Side-chain swaps in a minibinder against ArsD

The target was ArsD, the arsenical resistance operon transcriptional repressor from Longimonas, possibly represented here by a single domain. Its site combined a cysteine-rich loop, a short stretch leading into a helix, and a neighbouring helical surface of hydrophobic and acidic side chains.

Target sequence: MPLPTFSASLNRTKATMPKEATMPTIDVFDPPMCCSTGVCGPEADETLVAFSGALRKLRRHGAEVTRYNPSTTPEAFMDTAVVYDALMDDGHDVLPLILVDGEIVHTGDYPSRDELNQLVGLEPA

The starting design was a 92-residue minibinder with three helices: NESTEKRMREMEEYYEKALESGNFSPKQKEVIRKEFKALKAWYELIEKAKAGELTKKEQRELFRDEFEILKKLNEELAELMEEEAEEAEENN

The two are predicted to dock like this:
Amino acid sequence: MPLPTFSASLNRTKATMPKEATMPTIDVFDPPMCCSTGVCGPEADETLVAFSGALRKLRRHGAEVTRYNPSTTPEAFMDTAVVYDALMDDGHDVLPLILVDGEIVHTGDYPSRDELNQLVGLEPA
Amino acid sequence: NESTEKRMREMEEYYEKALESGNFSPKQKEVIRKEFKALKAWYELIEKAKAGELTKKEQRELFRDEFEILKKLNEELAELMEEEAEEAEENN
Repeated sequence: MPLPTFSASLNRTKATMPKEATMPTIDVFDPPMCCSTGVCGPEADETLVAFSGALRKLRRHGAEVTRYNPSTTPEAFMDTAVVYDALMDDGHDVLPLILVDGEIVHTGDYPSRDELNQLVGLEPA
Repeated sequence: NESTEKRMREMEEYYEKALESGNFSPKQKEVIRKEFKALKAWYELIEKAKAGELTKKEQRELFRDEFEILKKLNEELAELMEEEAEEAEENN
């Protein structure tokens, strides 16, 4: 089966990945949610719980998943040029921001499990 | 602007919940309050940068200074939590 052709126009073409043993690198830049420990209270947002679970599943399948928080890893927000530029241009509304293989694929909220899988190339659009 | 004010209020609510949670000692709470102030400054700096109020050199210098403050506070909190957990185990 031939691989889909990349194009610069739609996220569908940006999400197409080789099916071989190449696993994606996923970087998540979180907004400040709480203190540096990340613990804010007893009730967790269902969206955040589902998102974290989806990331754990991807990591179990070999994806390299890293999360960044302005309290614990502030340097990443300055040292990751595409993230720094987005913050300077559009402000805080770009957070949370998700990179796959160094490219911005999602901003402004946490995607659903199905959306995340599509963004990393594991499900057809 | 309105979205920045909303984000800062959300952050303030998260920090207030953390400080009221009972999960932190008085020393840890003091560091957490300093972290909150530093994150407010971080938000304000990004707003100034977006508004075009900073040169590119000022942006990088001020962000670096702020990141050094946040990094130091994060390290201080981690050390306090480790020390106080060890003390609690020794007193059992």

All structures and changes in binding came from computation, not from measurement. Each candidate was made from, and compared with, the best design so far, called the working design. Swaps always refer to binder residues.

The first candidate combined E35L and R60F. Binder E35 had hydrogen-bonded to target S36 and packed against it and C35, while R60 lay against target M78. The predicted hold on the target was neither tighter nor looser. L35 kept no steady contact, whereas F60 retained M78 and hydrogen-bonded through its backbone to target Y84. The polar contacts of E35 thus seemed dispensable, unless a gain offset their loss.

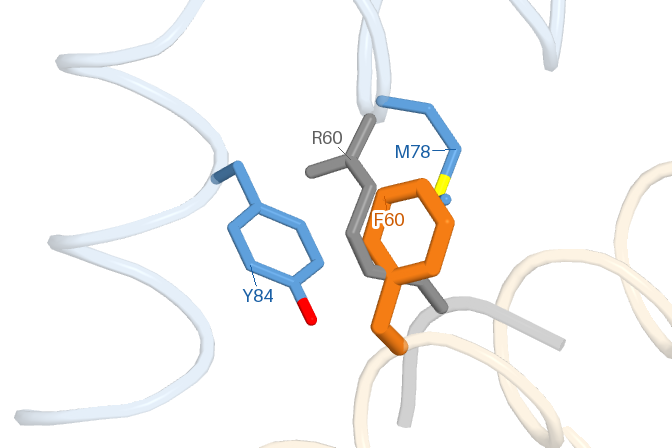
R60F beside target M78 and Y84, with the old side chain in gray, the new one in orange and target residues in blue. Here and below, any dashes link polar atoms that lie close in one sampled model; the text goes by what most predictions agree on, which may be fewer bonds.

R60M and L77S replaced that same arginine and a leucine that grazed target S36 and T37. This variant was predicted to be a weaker binder than the working design. M60 still met M78 and S77 still brushed T37, so the contacts did little to explain the decline.

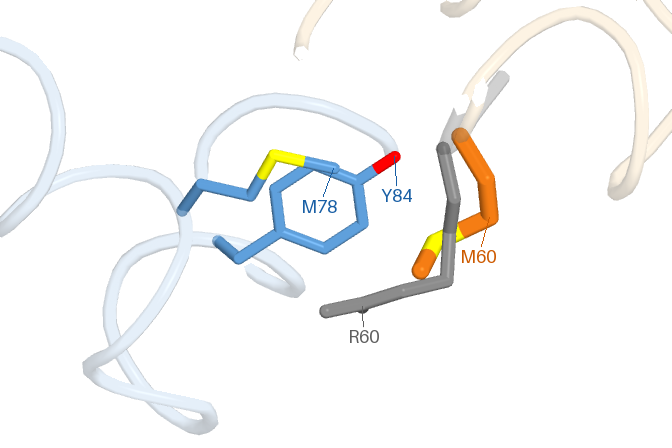
R60M with target M78 and Y84.

I46M and N74F came next. Binder I46 had rested on target L87, G91 and H92, and N74 had hydrogen-bonded to target S36 and touched T72. The computed outcome was no real change in binding. M46 additionally reached target M88, and F74 traded the hydrogen bond for contact with target S71. Both positions apparently had room for a larger side chain.

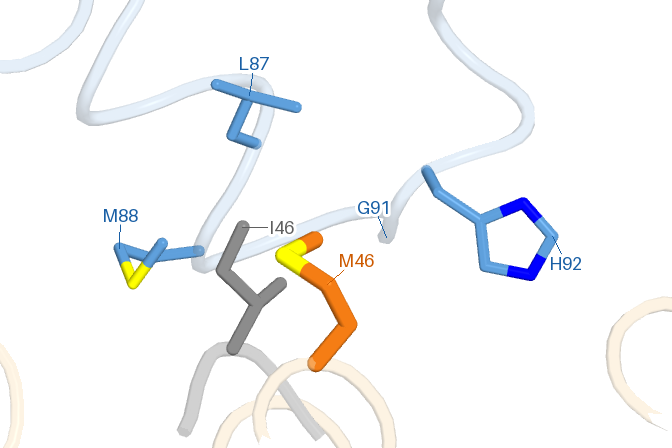
I46M with target L87, M88, G91 and H92.

E35A removed the glutamate beside target C35 and S36, while K50E reversed the charge of a lysine lying against target D90. Predicted affinity fell sharply, and the complex could not be modelled with confidence. Since E35 had been replaced before without net cost, repulsion between E50 and D90 was a plausible cause, although alanine may also have been too small at 35.

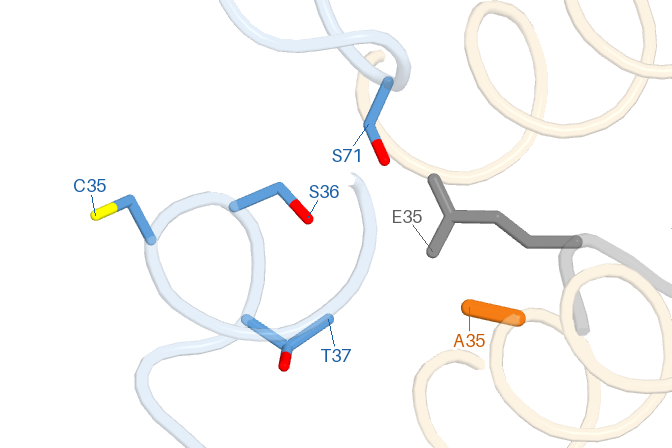
E35A with target C35, S36, T37 and S71.

Y14Q, Y15F and N74Y all fell near the target's cysteine loop. Binder Y14 had covered target M33, C34 and C40, Y15 had touched C34 and C35 and hydrogen-bonded to the C34 backbone, and N74 had bonded to S36. The modelled hold loosened. Q14 made no lasting contact, F15 only skimmed target V39, and Y74 lay against target S36, S71 and T72. Losing the Y15 hydroxyl may have helped release the loop.

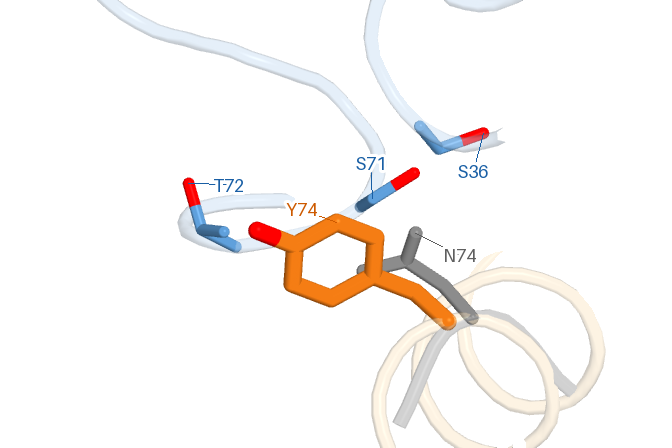
N74Y with target S36, S71 and T72, the old binder overlaid on the new pose.

N23M altered a loop residue with no steady target contact, and Q59Y a glutamine resting on target M88. The variant was expected to bind more weakly. M23 stayed clear and Y59 added target Y84, but the salt bridges from binder R7 to target D93 and binder K71 to target E75 disappeared. The larger ring may have shifted the binder.

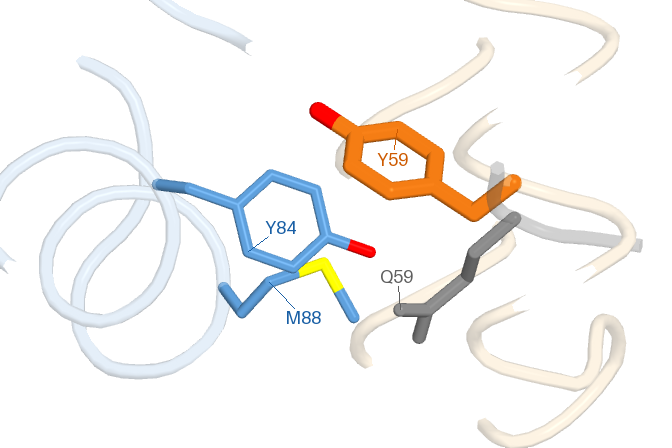
Q59Y with target Y84 and M88.

F36H changed a residue without steady target contact, and N74H replaced the asparagine bonded to target S36. The outcome was a predicted gain in binding, and this candidate became the working design. H36 remained off the interface, and H74 packed against target T72 without the S36 hydrogen bond. These contacts offered no clear reason for the gain.

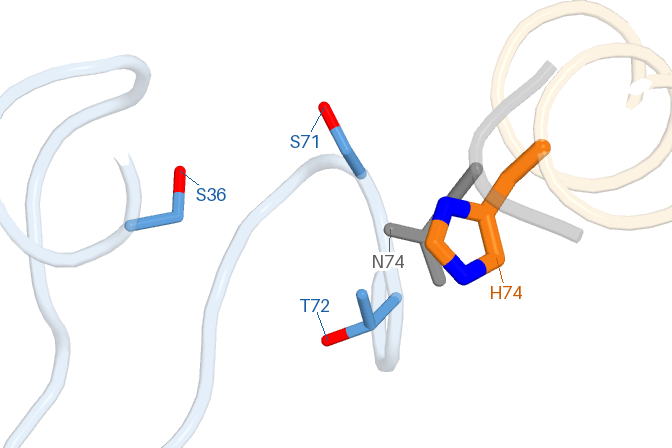
N74H with target S36, S71 and T72.

T4S, Y14Q and H36L followed. In the working design, binder T4 hydrogen-bonded to target H92, Y14 lay against target T37 and V39, and H36 had no regular partner. Computed affinity was neither gained nor lost, so the swaps were not kept. S4 preserved the bond, Q14 touched target C34, and L36 stayed clear. Binder Y15 took up T37 and V39, perhaps compensating for the missing ring.

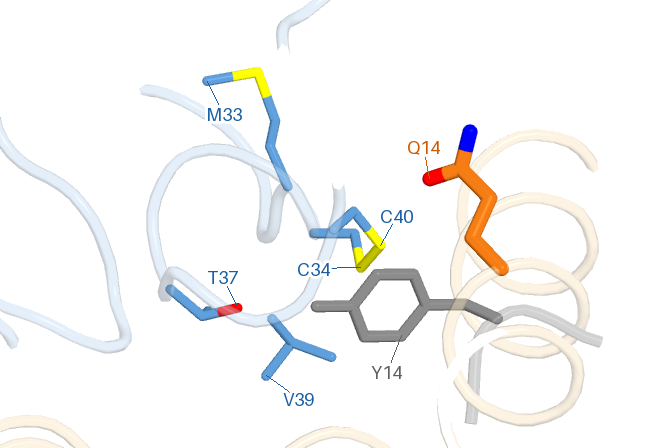
Y14Q with target M33, C34, T37, V39 and C40.

L70K and K71Y changed adjacent residues of the third helix. Binder L70 had lightly touched target P70 and S71, while K71 packed on target P74 and formed a salt bridge with E75. The predicted hold became far looser, and no reliable pose emerged. Placing a charge near the target's prolines while removing one that complemented E75 could have been costly on both counts.

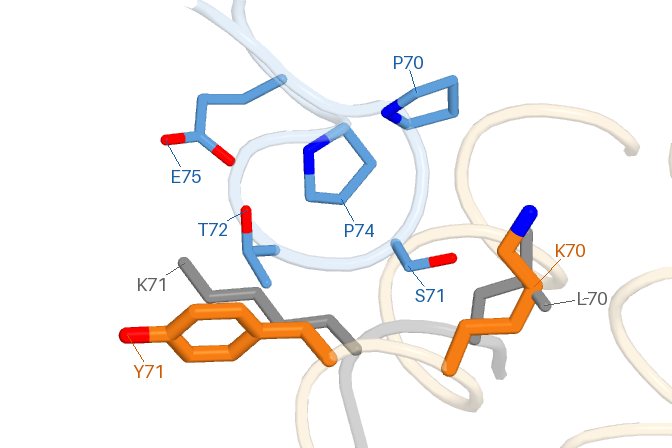
L70K and K71Y with target P70, S71, T72, P74 and E75.

R7I replaced an arginine lying against target H92, and F24L a loop residue with no steady contact. This variant was predicted to be the stronger binder and became the working design. I7 only grazed H92 and L24 found no regular partner, though binder Y14 gained target G41. A subtle resettling of the first helix was possible, but neither swap could be credited alone.

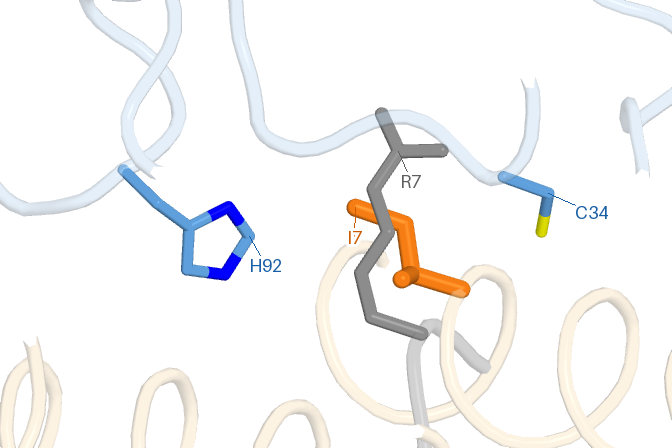
R7I with target C34 and H92.

R60V, R64M and L77T were made together. By now binder R60 packed on target M78, hydrogen-bonded to its backbone, formed a salt bridge with D79 and bonded through its own backbone to Y84. Binder R64 and L77 only brushed target M78 and T37, respectively. The outcome was a large computed loss of binding, with no trustworthy pose. Valine could not have reproduced the arginine's reach or charge, which may have contributed.

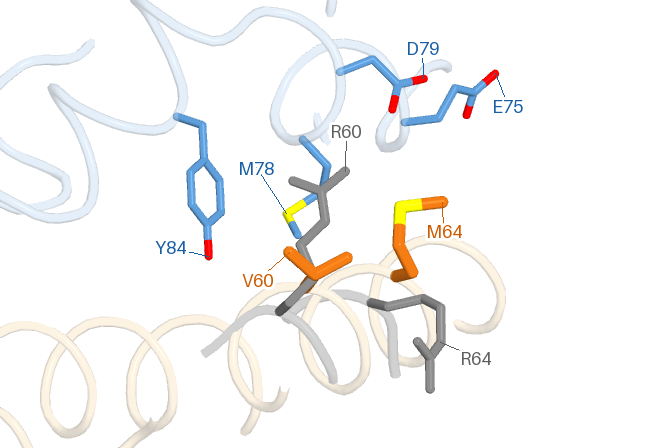
R60V and R64M with target E75, M78, D79 and Y84.

S3A removed a hydroxyl bonded to target D93, and Y43R replaced a ring packed against target P32 and H92. Much of the predicted affinity was lost, and the binder's placement became uncertain. Arginine was probably a poor substitute for a flat surface against proline and histidine, though the swaps were not separated.

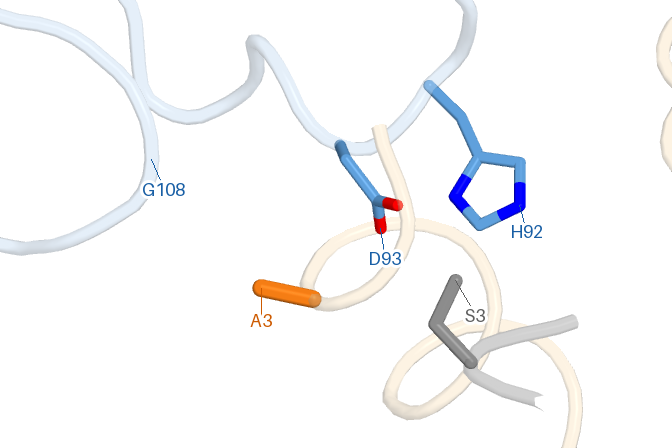
S3A with target H92, D93 and G108, the variant overlaid on the earlier design's pose.

R60K shortened the arginine engaging target M78 and D79, while F67W enlarged a ring seated among target P70, P74, F77 and M78. The modelled hold was much looser, without a dependable pose. Tryptophan may have overfilled this hydrophobic patch, and lysine, despite its charge, offered fewer ways to hydrogen-bond.

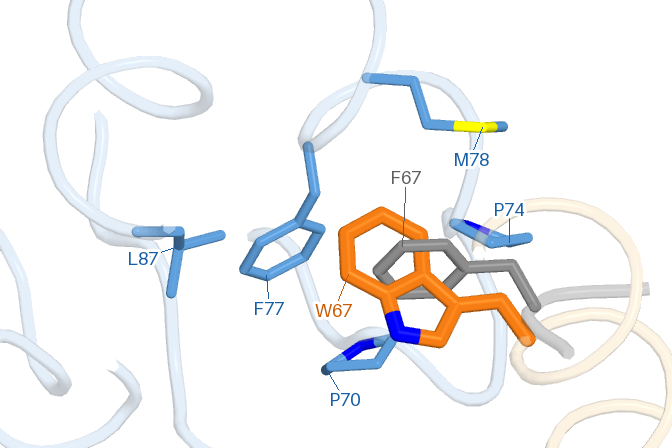
F67W with target P70, P74, F77, M78 and L87.

T4V, R60Y and L70Y changed the threonine bonded to target H92, the arginine at target M78 and D79, and the leucine skimming target P70 and S71. The variant was predicted to bind far more weakly. Y70 packed on P70 and S71 and hydrogen-bonded to the backbone of target M33, but V4 merely grazed H92 and Y60 kept only M78. The new bond apparently could not offset the lost polar contacts.

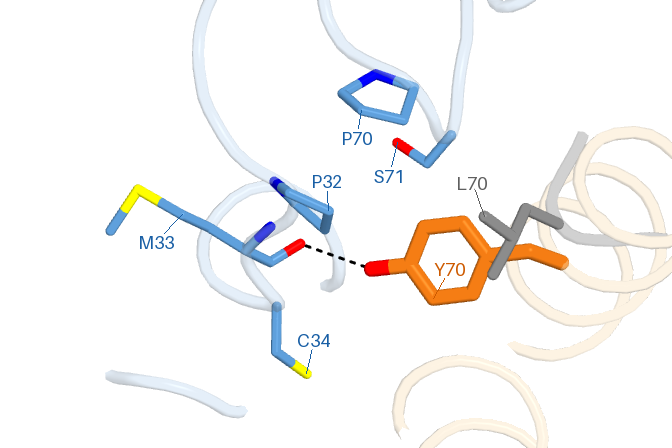
L70Y with target P32, M33, C34, P70 and S71.

E10A, Y43F and H74Y followed. Binder E10 had no steady partner, Y43 lay on target P32 and H92, and H74 now touched target S36, S71 and T72. The computed outcome was a large loss of binding. A10 brushed target M33, F43 kept both partners, Y74 kept only T72, and binder I46 lost H92. Tyrosine at 74 had accompanied a decline before and may have fitted poorly, but these modest changes did not account for the size of the loss.

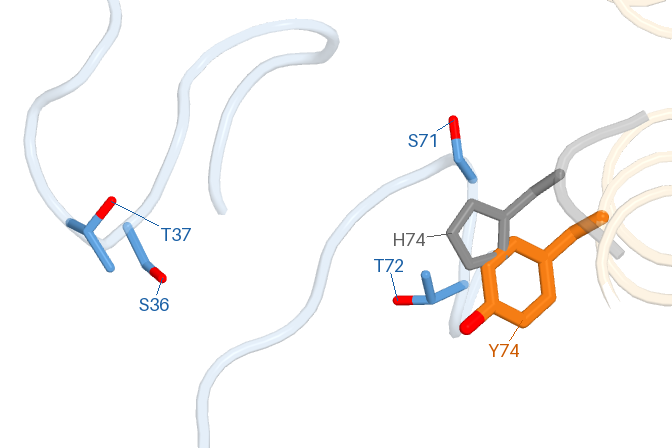
H74Y with target S36, T37, S71 and T72.

I7M and R64I replaced residues lightly touching target H92 and M78, respectively, and F67Y added a hydroxyl to the ring among target P70, P74, F77 and M78. Predicted affinity dropped steeply. M7 and I64 packed more fully against their partners, but Y67 lost P70 and F77, and binder R60 stopped packing on M78. As with tryptophan, extra bulk or polarity at 67 may have been unwelcome.

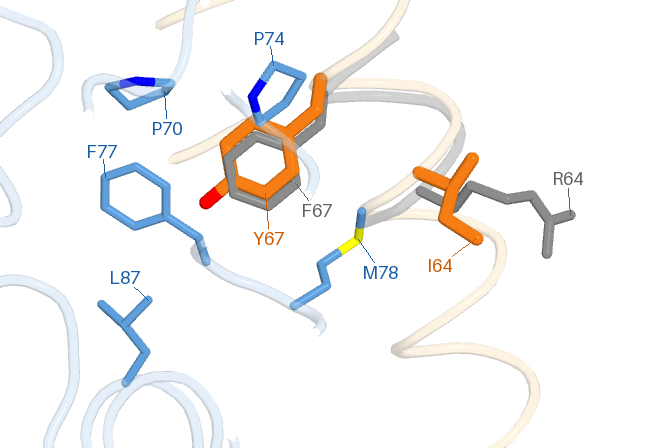
F67Y and R64I with target P70, P74, F77, M78 and L87.

Y14Q, W42Q and F67V each removed an aromatic ring. Binder Y14 had packed along target C40, G41 and P42, hydrogen-bonding to the C40 and G41 backbones. W42 had rested on target P32 and L87, and F67 on the patch around target P74 and F77. The predicted hold tightened, and all three swaps were kept. Q14 bonded to the backbone of target C34, Q42 grazed target P70 and H92, and V67 packed on target P74, E75 and M78. Binder A18, L39 and F63 gained target C40, P70 and F77, respectively, suggesting that smaller side chains let the helices settle differently. Y14Q had also appeared in weaker and unchanged candidates, so its own contribution remained uncertain.

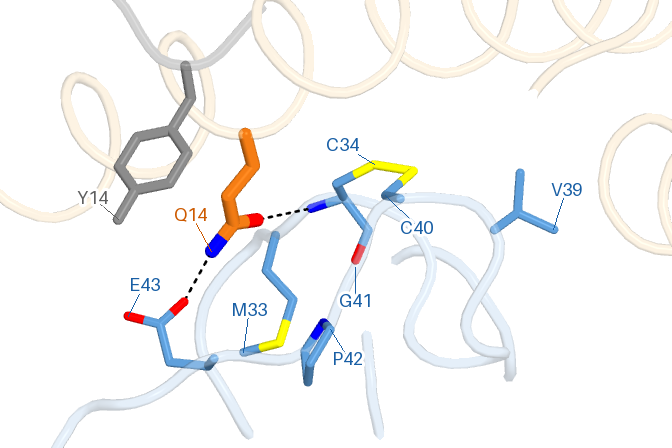
Y14Q with target M33, C34, V39, C40, G41, P42 and E43.

This candidate was the best overall, carrying R7I, Y14Q, F24L, F36H, W42Q, F67V and N74H. Its interface was modelled confidently, and its predicted binding was far better than that of the starting design.

Final sequence: NESTEKIMREMEEQYEKALESGNLSPKQKEVIRKEHKALKAQYELIEKAKAGELTKKEQRELFRDEVEILKKLHEELAELMEEEAEEAEENN

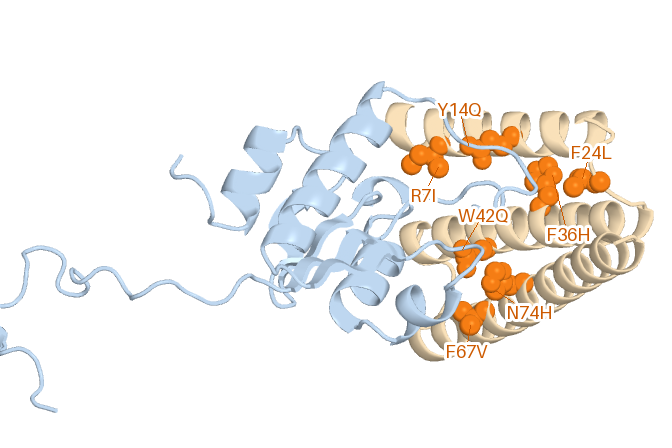
The final complex, with the target in pale blue, the binder in pale orange and side chains differing from the start as orange spheres.

The predictions favored a hydrophobic centre, with binder I46, F63 and V67 covering target P74, F77, M78, Y84, L87 and M88, and a compact side chain at 67. Binder Q14, Y15 and E35 held the target's cysteine loop, Y43 and T4 met target H92, and H74 lay against target T72. Positive charges were favored at binder 50, 60 and 71, near target D90, D79 and E75, although the final model showed no salt bridges there and phenylalanine had once been tolerated at 60. Because swaps always came in groups, the cautions were provisional: avoid tryptophan or tyrosine at binder 67, tyrosine at 74, an acid at 50, and replacing Y43 or L70.